# Editing a minibinder against a Gimesia monooxygenase

A glutamate, set just after a proline on one of the target's helices, lay at the centre of this site. The target was an antibiotic biosynthesis monooxygenase from Gimesia, and the binder was an 80-residue helical miniprotein.

Target sequence: MQETRKTPCYAVIFTSTQTDTQQGYTEMAARMQELAQQQPGFIRMESVRSPEGKGITISYWQDLPSIRGWKENPEHQEAQRLGKQKWYRDFTIEIAKIESVSHFPQD

Starting binder: SYEEEAKKLIIEKFKKSPSVSYQFKHLLSLKEGGGDLSEEERKEDIEHFIEMMRKIFEQQGVDPKIISAIVELLRRLLLN

Folding the sequences together gives this model.
């Protein structure tokens, strides 16, 4: 019996507000995007930032163990520590399970 | 030797991780820049970088004696 079943997908939603101290941020953010793309279970990532310094980054992962592996990655942890120390005034991390997907235009 | 293997592993990690190589070069430039950050902030950042490197190689199962050599080499390069 063959059955097409959509594998659960998870989103990590990172919302942040930047400080006035941004030296090194752009390079580190680019390096973290490259690193995330290499992680097991990574699907994709999208990011926006307003001129006022509010940012939203959403990464998409196959499962919760993949997200845990990313959270435990030492390079990622150091980037987060630097972010708390220098680049972010605040941030929030939320993990959501994606229950359905619709596209426009439709494939 | 442990030191030769430590150098090899550091170089290989720098080649494979732009994040690690960027952080190392940045920390090295702060040593030469003479204190745009406080000396305490610079040293704290260096120690955290070294701890990150230690964790990376521990997760890879590298011999603890080689990891000690890695840590010592990084301290020499960044703190002296």
């Amino acid at each position: 019996m063959q059955e097409t079943r959509k594998t659960p997908c998870y989103a990590v939603i990172f919302t942040s507000t930047q400080t006035d101290t941004q030296q090194g941020y752009t390079e580190m953010a680019a390096r973290m995007q490259e690193l995330a793309q290499q992680q097991p279970g990574f699907i994709r990532m999208e990011s926006v930032r307003s001129p006022e310094g509010k940012g939203i980054t959403i990464s998409y992962w196959q499962d919760l163990p993949s997200i845990r592996g990313w959270k435990e990655n030492p390079e990622h942890q150091e980037a987060q520590r630097l972010g708390k120390q220098k680049w972010y005034r605040d941030f929030t991390i939320e993990i959501a399970k994606i229950e359905s997907v619709s596209h426009f235009p439709q494939d | 030797s442990y030191e030769e293997e430590a150098k090899k592993l550091i170089i290989e990690k720098f080649k494979k991780s732009p994040s690690v190589s960027y952080q190392f070069k940045h920390l090295l430039s702060l040593k030469e820049g003479g204190g745009d950050l406080s000396e305490e902030e610079r040293k704290e950042d260096i120690e955290h970088f070294i701890e990150m490197m230690r964790k990376i190689f521990e997760q890879q199962g590298v011999d603890p004696k080689i990891i000690s050599a890695i840590v010592e080499l990084l301290r020499r390069l960044l703190l002296n």

That glutamate, Glu75, met binder residues from the first two helices, the loop between them and the third helix. Every structure and effect here was computed from predicted interfaces, and none was measured. Each variant was built on the incumbent, the best design so far, and compared with it.

## Q23A+D36E

Binder Gln23, in helix 2, rested on target Met28, while Asp36 sat in a loop with no lasting contact. The variant was predicted to bind much more weakly and had no reliable pose. Alanine may have left Met28 poorly covered.

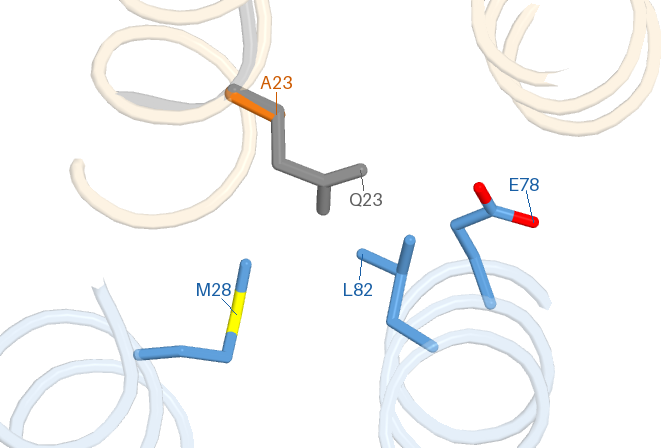
Q23A overlaid on the incumbent's pose near target Met28, Glu78 and Leu82, with the old side chain gray, the new one orange and target residues blue. Each close-up shows one of several predicted models, with close polar atoms joined by dashes; the text counts only contacts that most of the models share.

## S17A+I56R+Q59T

The binder's loop residue Ser17 hydrogen-bonded to target Glu75. In helix 3, Ile56 lay against target Pro74 and Glu75, and Gln59 against Pro74. Predicted binding was far weaker, and the placement became uncertain. Alanine cannot replace the hydroxyl's bond, and arginine may have suited the proline ring poorly.

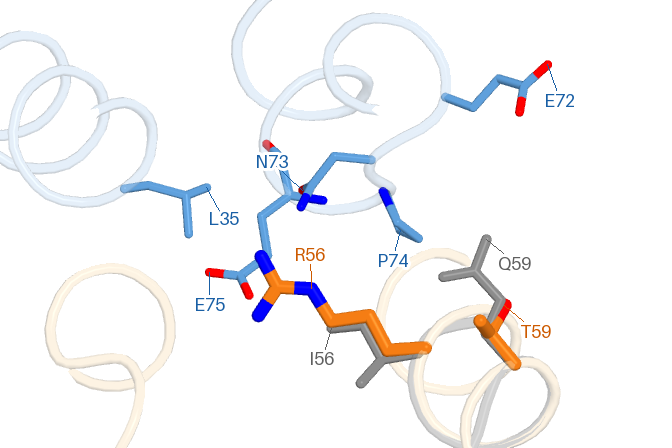
I56R and Q59T overlaid on the incumbent's pose, by target Glu72, Pro74 and Glu75.

## S17E+H48T+F49M

Besides Ser17, these edits replaced binder His48, which leaned on target Arg81, and Phe49, which grazed Glu78. The model predicted much weaker binding and found no convincing arrangement. Swapping a hydrogen-bond donor for a negative charge beside Glu75 was one plausible cause.

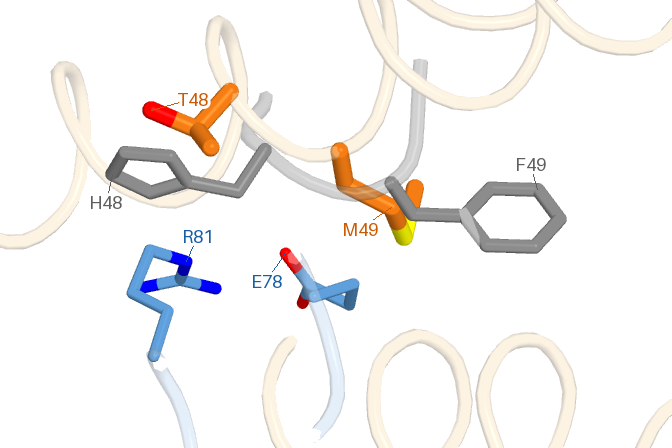
H48T and F49M with target Glu78 and Arg81.

## K13L+F49H

Binder Lys13, in helix 1, formed a salt bridge with target Glu75, and Phe49 only brushed Glu78. This pair was predicted to bind far more weakly, with no dependable pose. Leucine could not pair with the carboxylate, and histidine may have disturbed the binder's own packing.

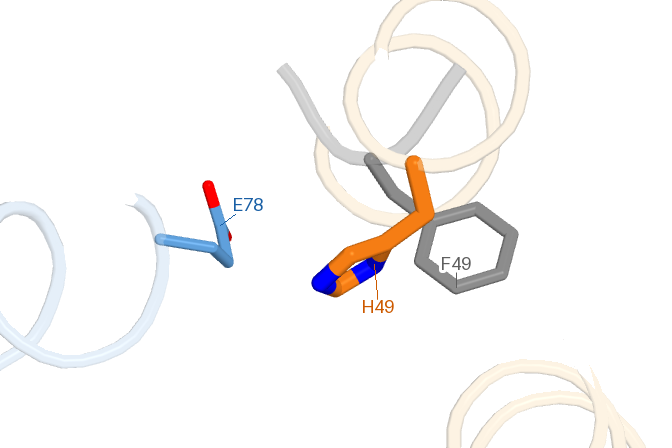
F49H beside target Glu78.

## S19I+V20K

At the start of binder helix 2, Ser19 touched target Arg31 and Val20 sat against Glu75. Much weaker binding was predicted, and the docking was unresolved. Lysine might seem a natural partner for glutamate, but a compact valine may have fitted better. Isoleucine's branching near the backbone was another suspect.

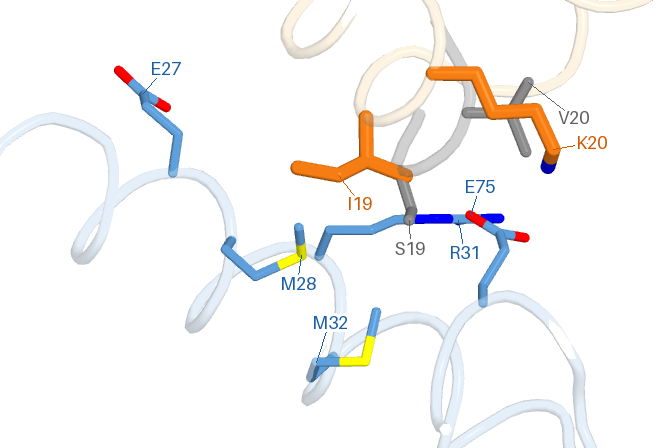
S19I and V20K near target Met28, Arg31 and Glu75.

## P18K+S19A+L37I

Binder Pro18 skimmed target Arg31 and Glu34, Ser19 met Arg31, and the loop residue Leu37 had no regular partner. The variant was predicted to bind more weakly and lacked a trustworthy pose. Losing proline may have loosened the turn into helix 2.

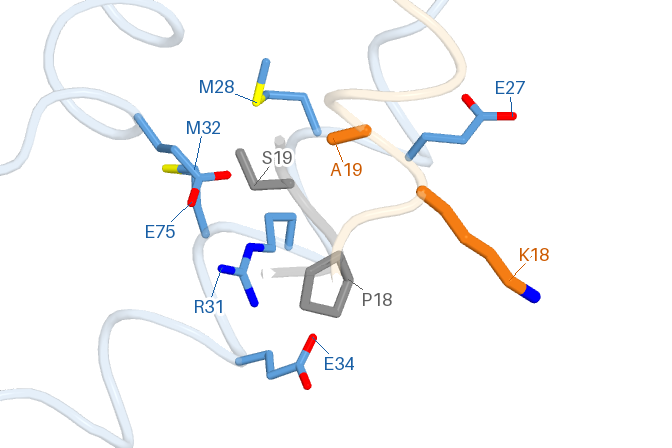
S19A and P18K near target Arg31, Glu34 and Glu75.

## K13M+S17R+I56V

All three binder residues touched target Glu75: Lys13 by a salt bridge, Ser17 by a hydrogen bond and Ile56 by packing, which extended to Pro74. Predicted binding fell sharply, leaving no clear pose. A long arginine at a new position apparently could not replace the original polar pair.

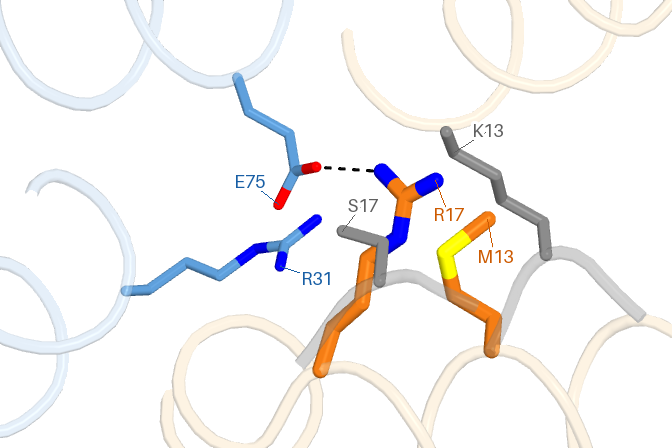
S17R and K13M with target Arg31 and Glu75.

## I56W+Q59M

Binder Ile56 and Gln59 both covered target Pro74, with Ile56 also reaching Glu75. The pair was predicted to bind much more weakly and could not be placed with confidence. Tryptophan may have been too bulky for this spot.

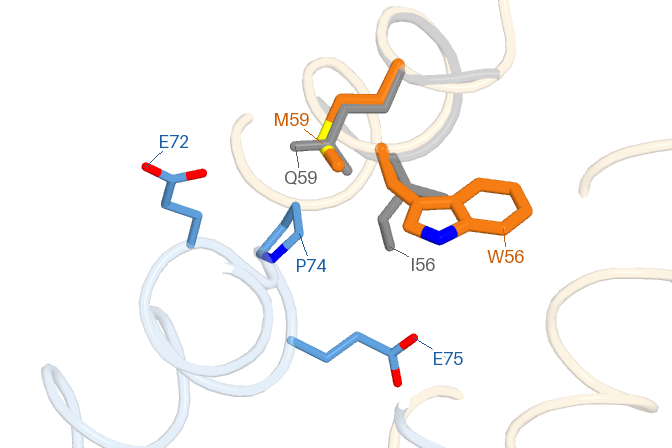
Q59M and I56W overlaid on the incumbent's pose, by target Glu72, Pro74 and Glu75.

## Q23M+I56V

Binder Gln23 lay on target Met28, and Ile56 on Pro74 and Glu75. This variant was predicted to bind more tightly and became the incumbent.

Met23 kept the Met28 contact and reached target Glu78 and Ala79. Val56 touched only Pro74, and binder Ser19 lost its contact with Arg31. A flexible, nonpolar methionine bridging two target helices was the likelier source of the gain, though neither edit was tested alone.

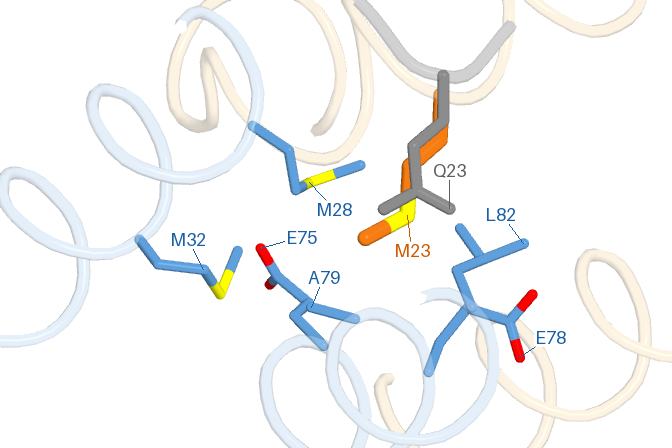
Q23M among target Met28, Glu78, Ala79 and Leu82.

## D45K+F49Y

In helix 3, binder Asp45 made a salt bridge with target Arg81, and Phe49 lightly touched Glu78. The prediction was for far weaker binding, without a settled pose. Reversing the charge opposite Arg81 probably turned attraction into repulsion.

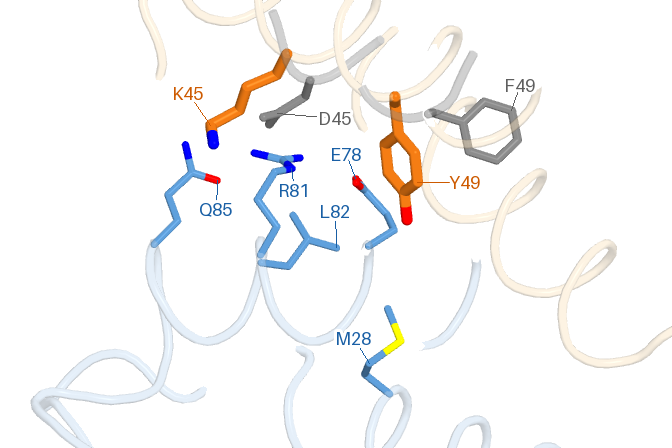
D45K and F49Y overlaid on the incumbent's pose, near target Glu78, Arg81 and Gln85.

## Y22F+H26R+L37E

In helix 2, binder Tyr22 rested on target Glu27 and Met28, and His26 grazed Lys86. Leu37 had no consistent contact. Tighter binding was predicted, so all three edits were carried forward.

Phe22 added a contact with target Gly24, perhaps settling closer without the hydroxyl. Arg26 packed against Lys86 despite their like charges, and Glu37 had no steady partner at this stage. The contacts did not single out a cause.

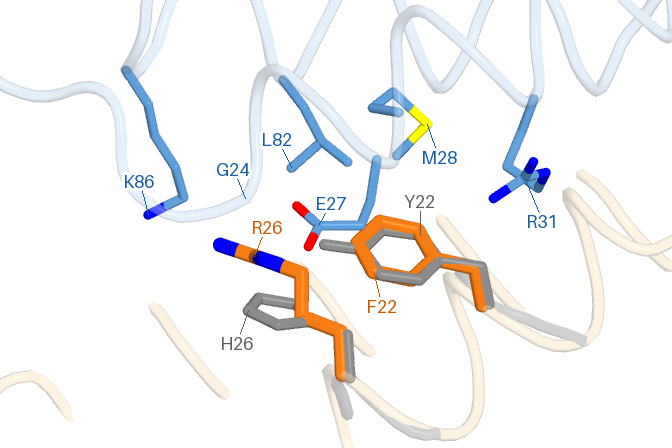
Y22F and H26R with target Gly24, Glu27, Met28 and Lys86.

## K13N+F22Y+M52F

Binder Lys13 paired with target Glu75, Phe22 covered Gly24, Glu27 and Met28, and Met52 stretched across Pro74, Glu75 and Glu78. The variant was predicted to bind much more weakly, and its pose was doubtful. Earlier incumbents had docked with Tyr22, so the lost charge or the rigid ring at position 52 seemed more likely to blame.

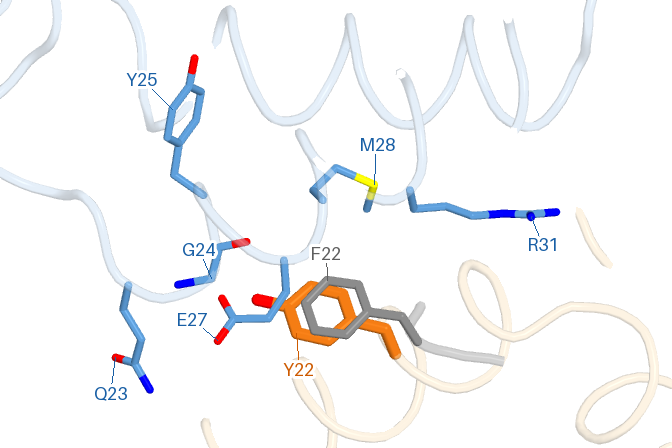
F22Y near target Gly24, Glu27 and Met28.

## R26K+M52H

Binder Arg26 lay against target Lys86, and Met52 against Pro74, Glu75 and Glu78. Predicted binding was far weaker, with no credible placement. Histidine, like phenylalanine, may have been unable to follow this surface as methionine did, although R26K could also have contributed.

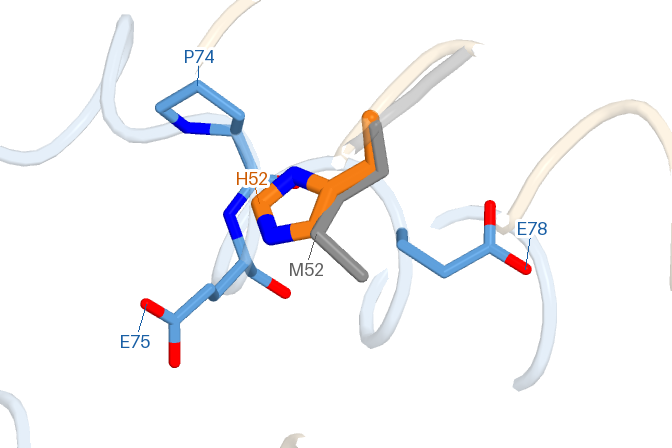
M52H overlaid on the incumbent's pose, facing target Pro74, Glu75 and Glu78.

## S19L+S21P

In the incumbent, binder Ser19 touched target Arg31 and hydrogen-bonded to Glu75, while Ser21 had no steady contact. The pair was predicted to bind more tightly and was kept.

Leu19 gave up the hydrogen bond but packed against target Met28, Arg31 and Glu75. Binder Pro18 now pressed on Glu34 and Leu35, and Lys16 gained a backbone hydrogen bond to Gln38. Leucine probably filled space between the target helices, with a shape unlike the earlier isoleucine's. Pro21 stayed off the target but may have steadied the first turn of helix 2.

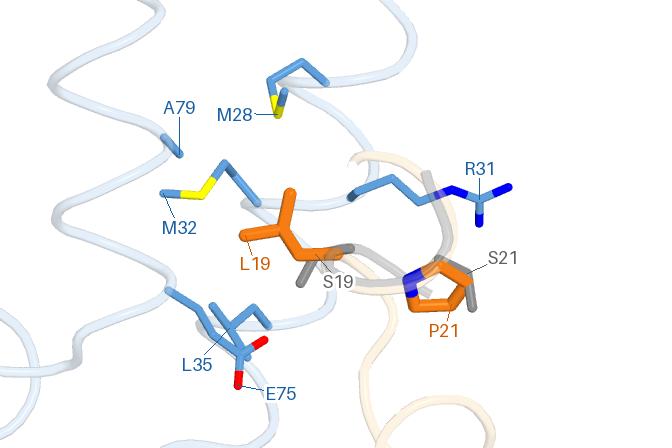
S19L and S21P near target Met28, Arg31, Leu35 and Glu75.

## S17A+D45L

Binder Ser17 hydrogen-bonded to target Glu75, and Asp45 formed salt bridges with Arg81 and Lys86. Much weaker binding was predicted.

Ala17 only skimmed Glu75, Leu45 made glancing contact with Arg81, Leu82 and Gln85, and binder Arg26 lost its packing on Lys86. Nonpolar side chains apparently could not make up for the missing polar bonds.

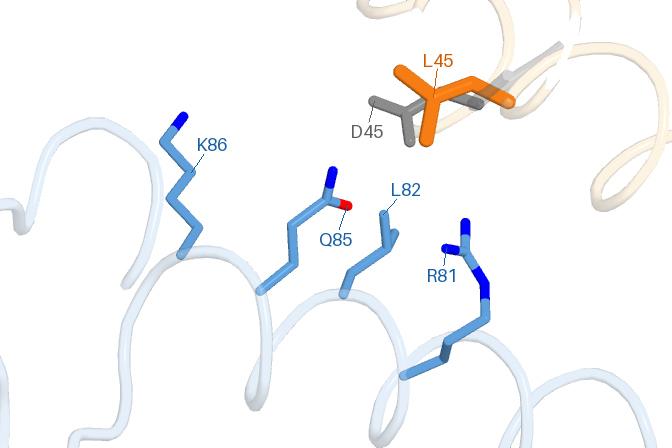
D45L with target Arg81, Leu82, Gln85 and Lys86.

## F22L+M23S

Binder Phe22 now lay on target Glu27, Met28 and Arg31, and Met23 on Met28, Glu78 and Ala79. This variant was predicted to bind more weakly.

Leu22 no longer reached Arg31, and Ser23 hardly met Met28. Binder Pro18 gained a backbone hydrogen bond to Arg31, but Leu19 lost Glu75 and Arg26 lost Lys86. The smaller side chains probably left the area around Met28 underfilled.

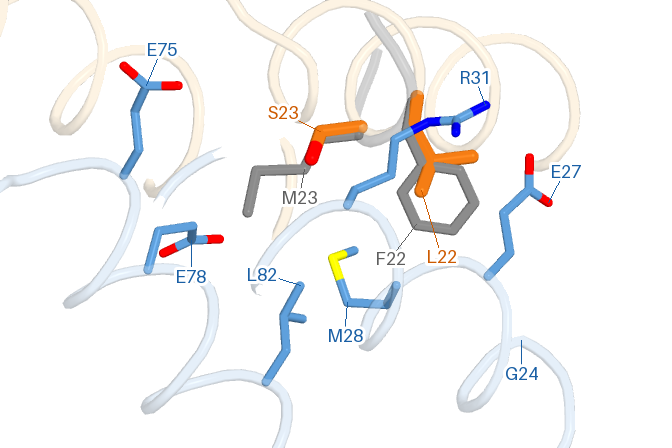
F22L and M23S near target Glu27, Met28, Arg31 and Glu78.

## The resulting design

The best design carried S19L+S21P+Y22F+Q23M+H26R+L37E+I56V. It was predicted to bind far more tightly than the start, with a confidently modelled interface in which binder Glu37 also formed a salt bridge with target Lys86.

Final binder: SYEEEAKKLIIEKFKKSPLVPFMFKRLLSLKEGGGDESEEERKEDIEHFIEMMRKVFEQQGVDPKIISAIVELLRRLLLN

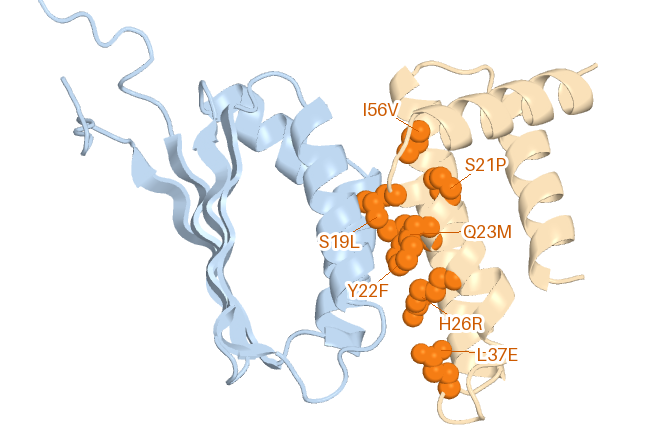
The final complex, with the target pale blue, the binder pale orange and side chains that differ from the start as orange spheres.

## What this target wants

Edits always came in groups, so these preferences are inferences. The predictions favored nonpolar cover around target Met28 from binder Leu19, Phe22 and Met23, with Pro18 resting on the same target helix. Around target Pro74 and Glu75, they favored flexible Met52, compact Val20 and Val56, and Gln59 left in place.

They also favored keeping the polar partners: binder Lys13 and Ser17 for target Glu75, and acidic Asp45 for Arg81 and Lys86. Every variant that replaced one of these was predicted to bind much more weakly. The predictions likewise argued against small side chains at binder position 23, rings at 52, and large residues at 56.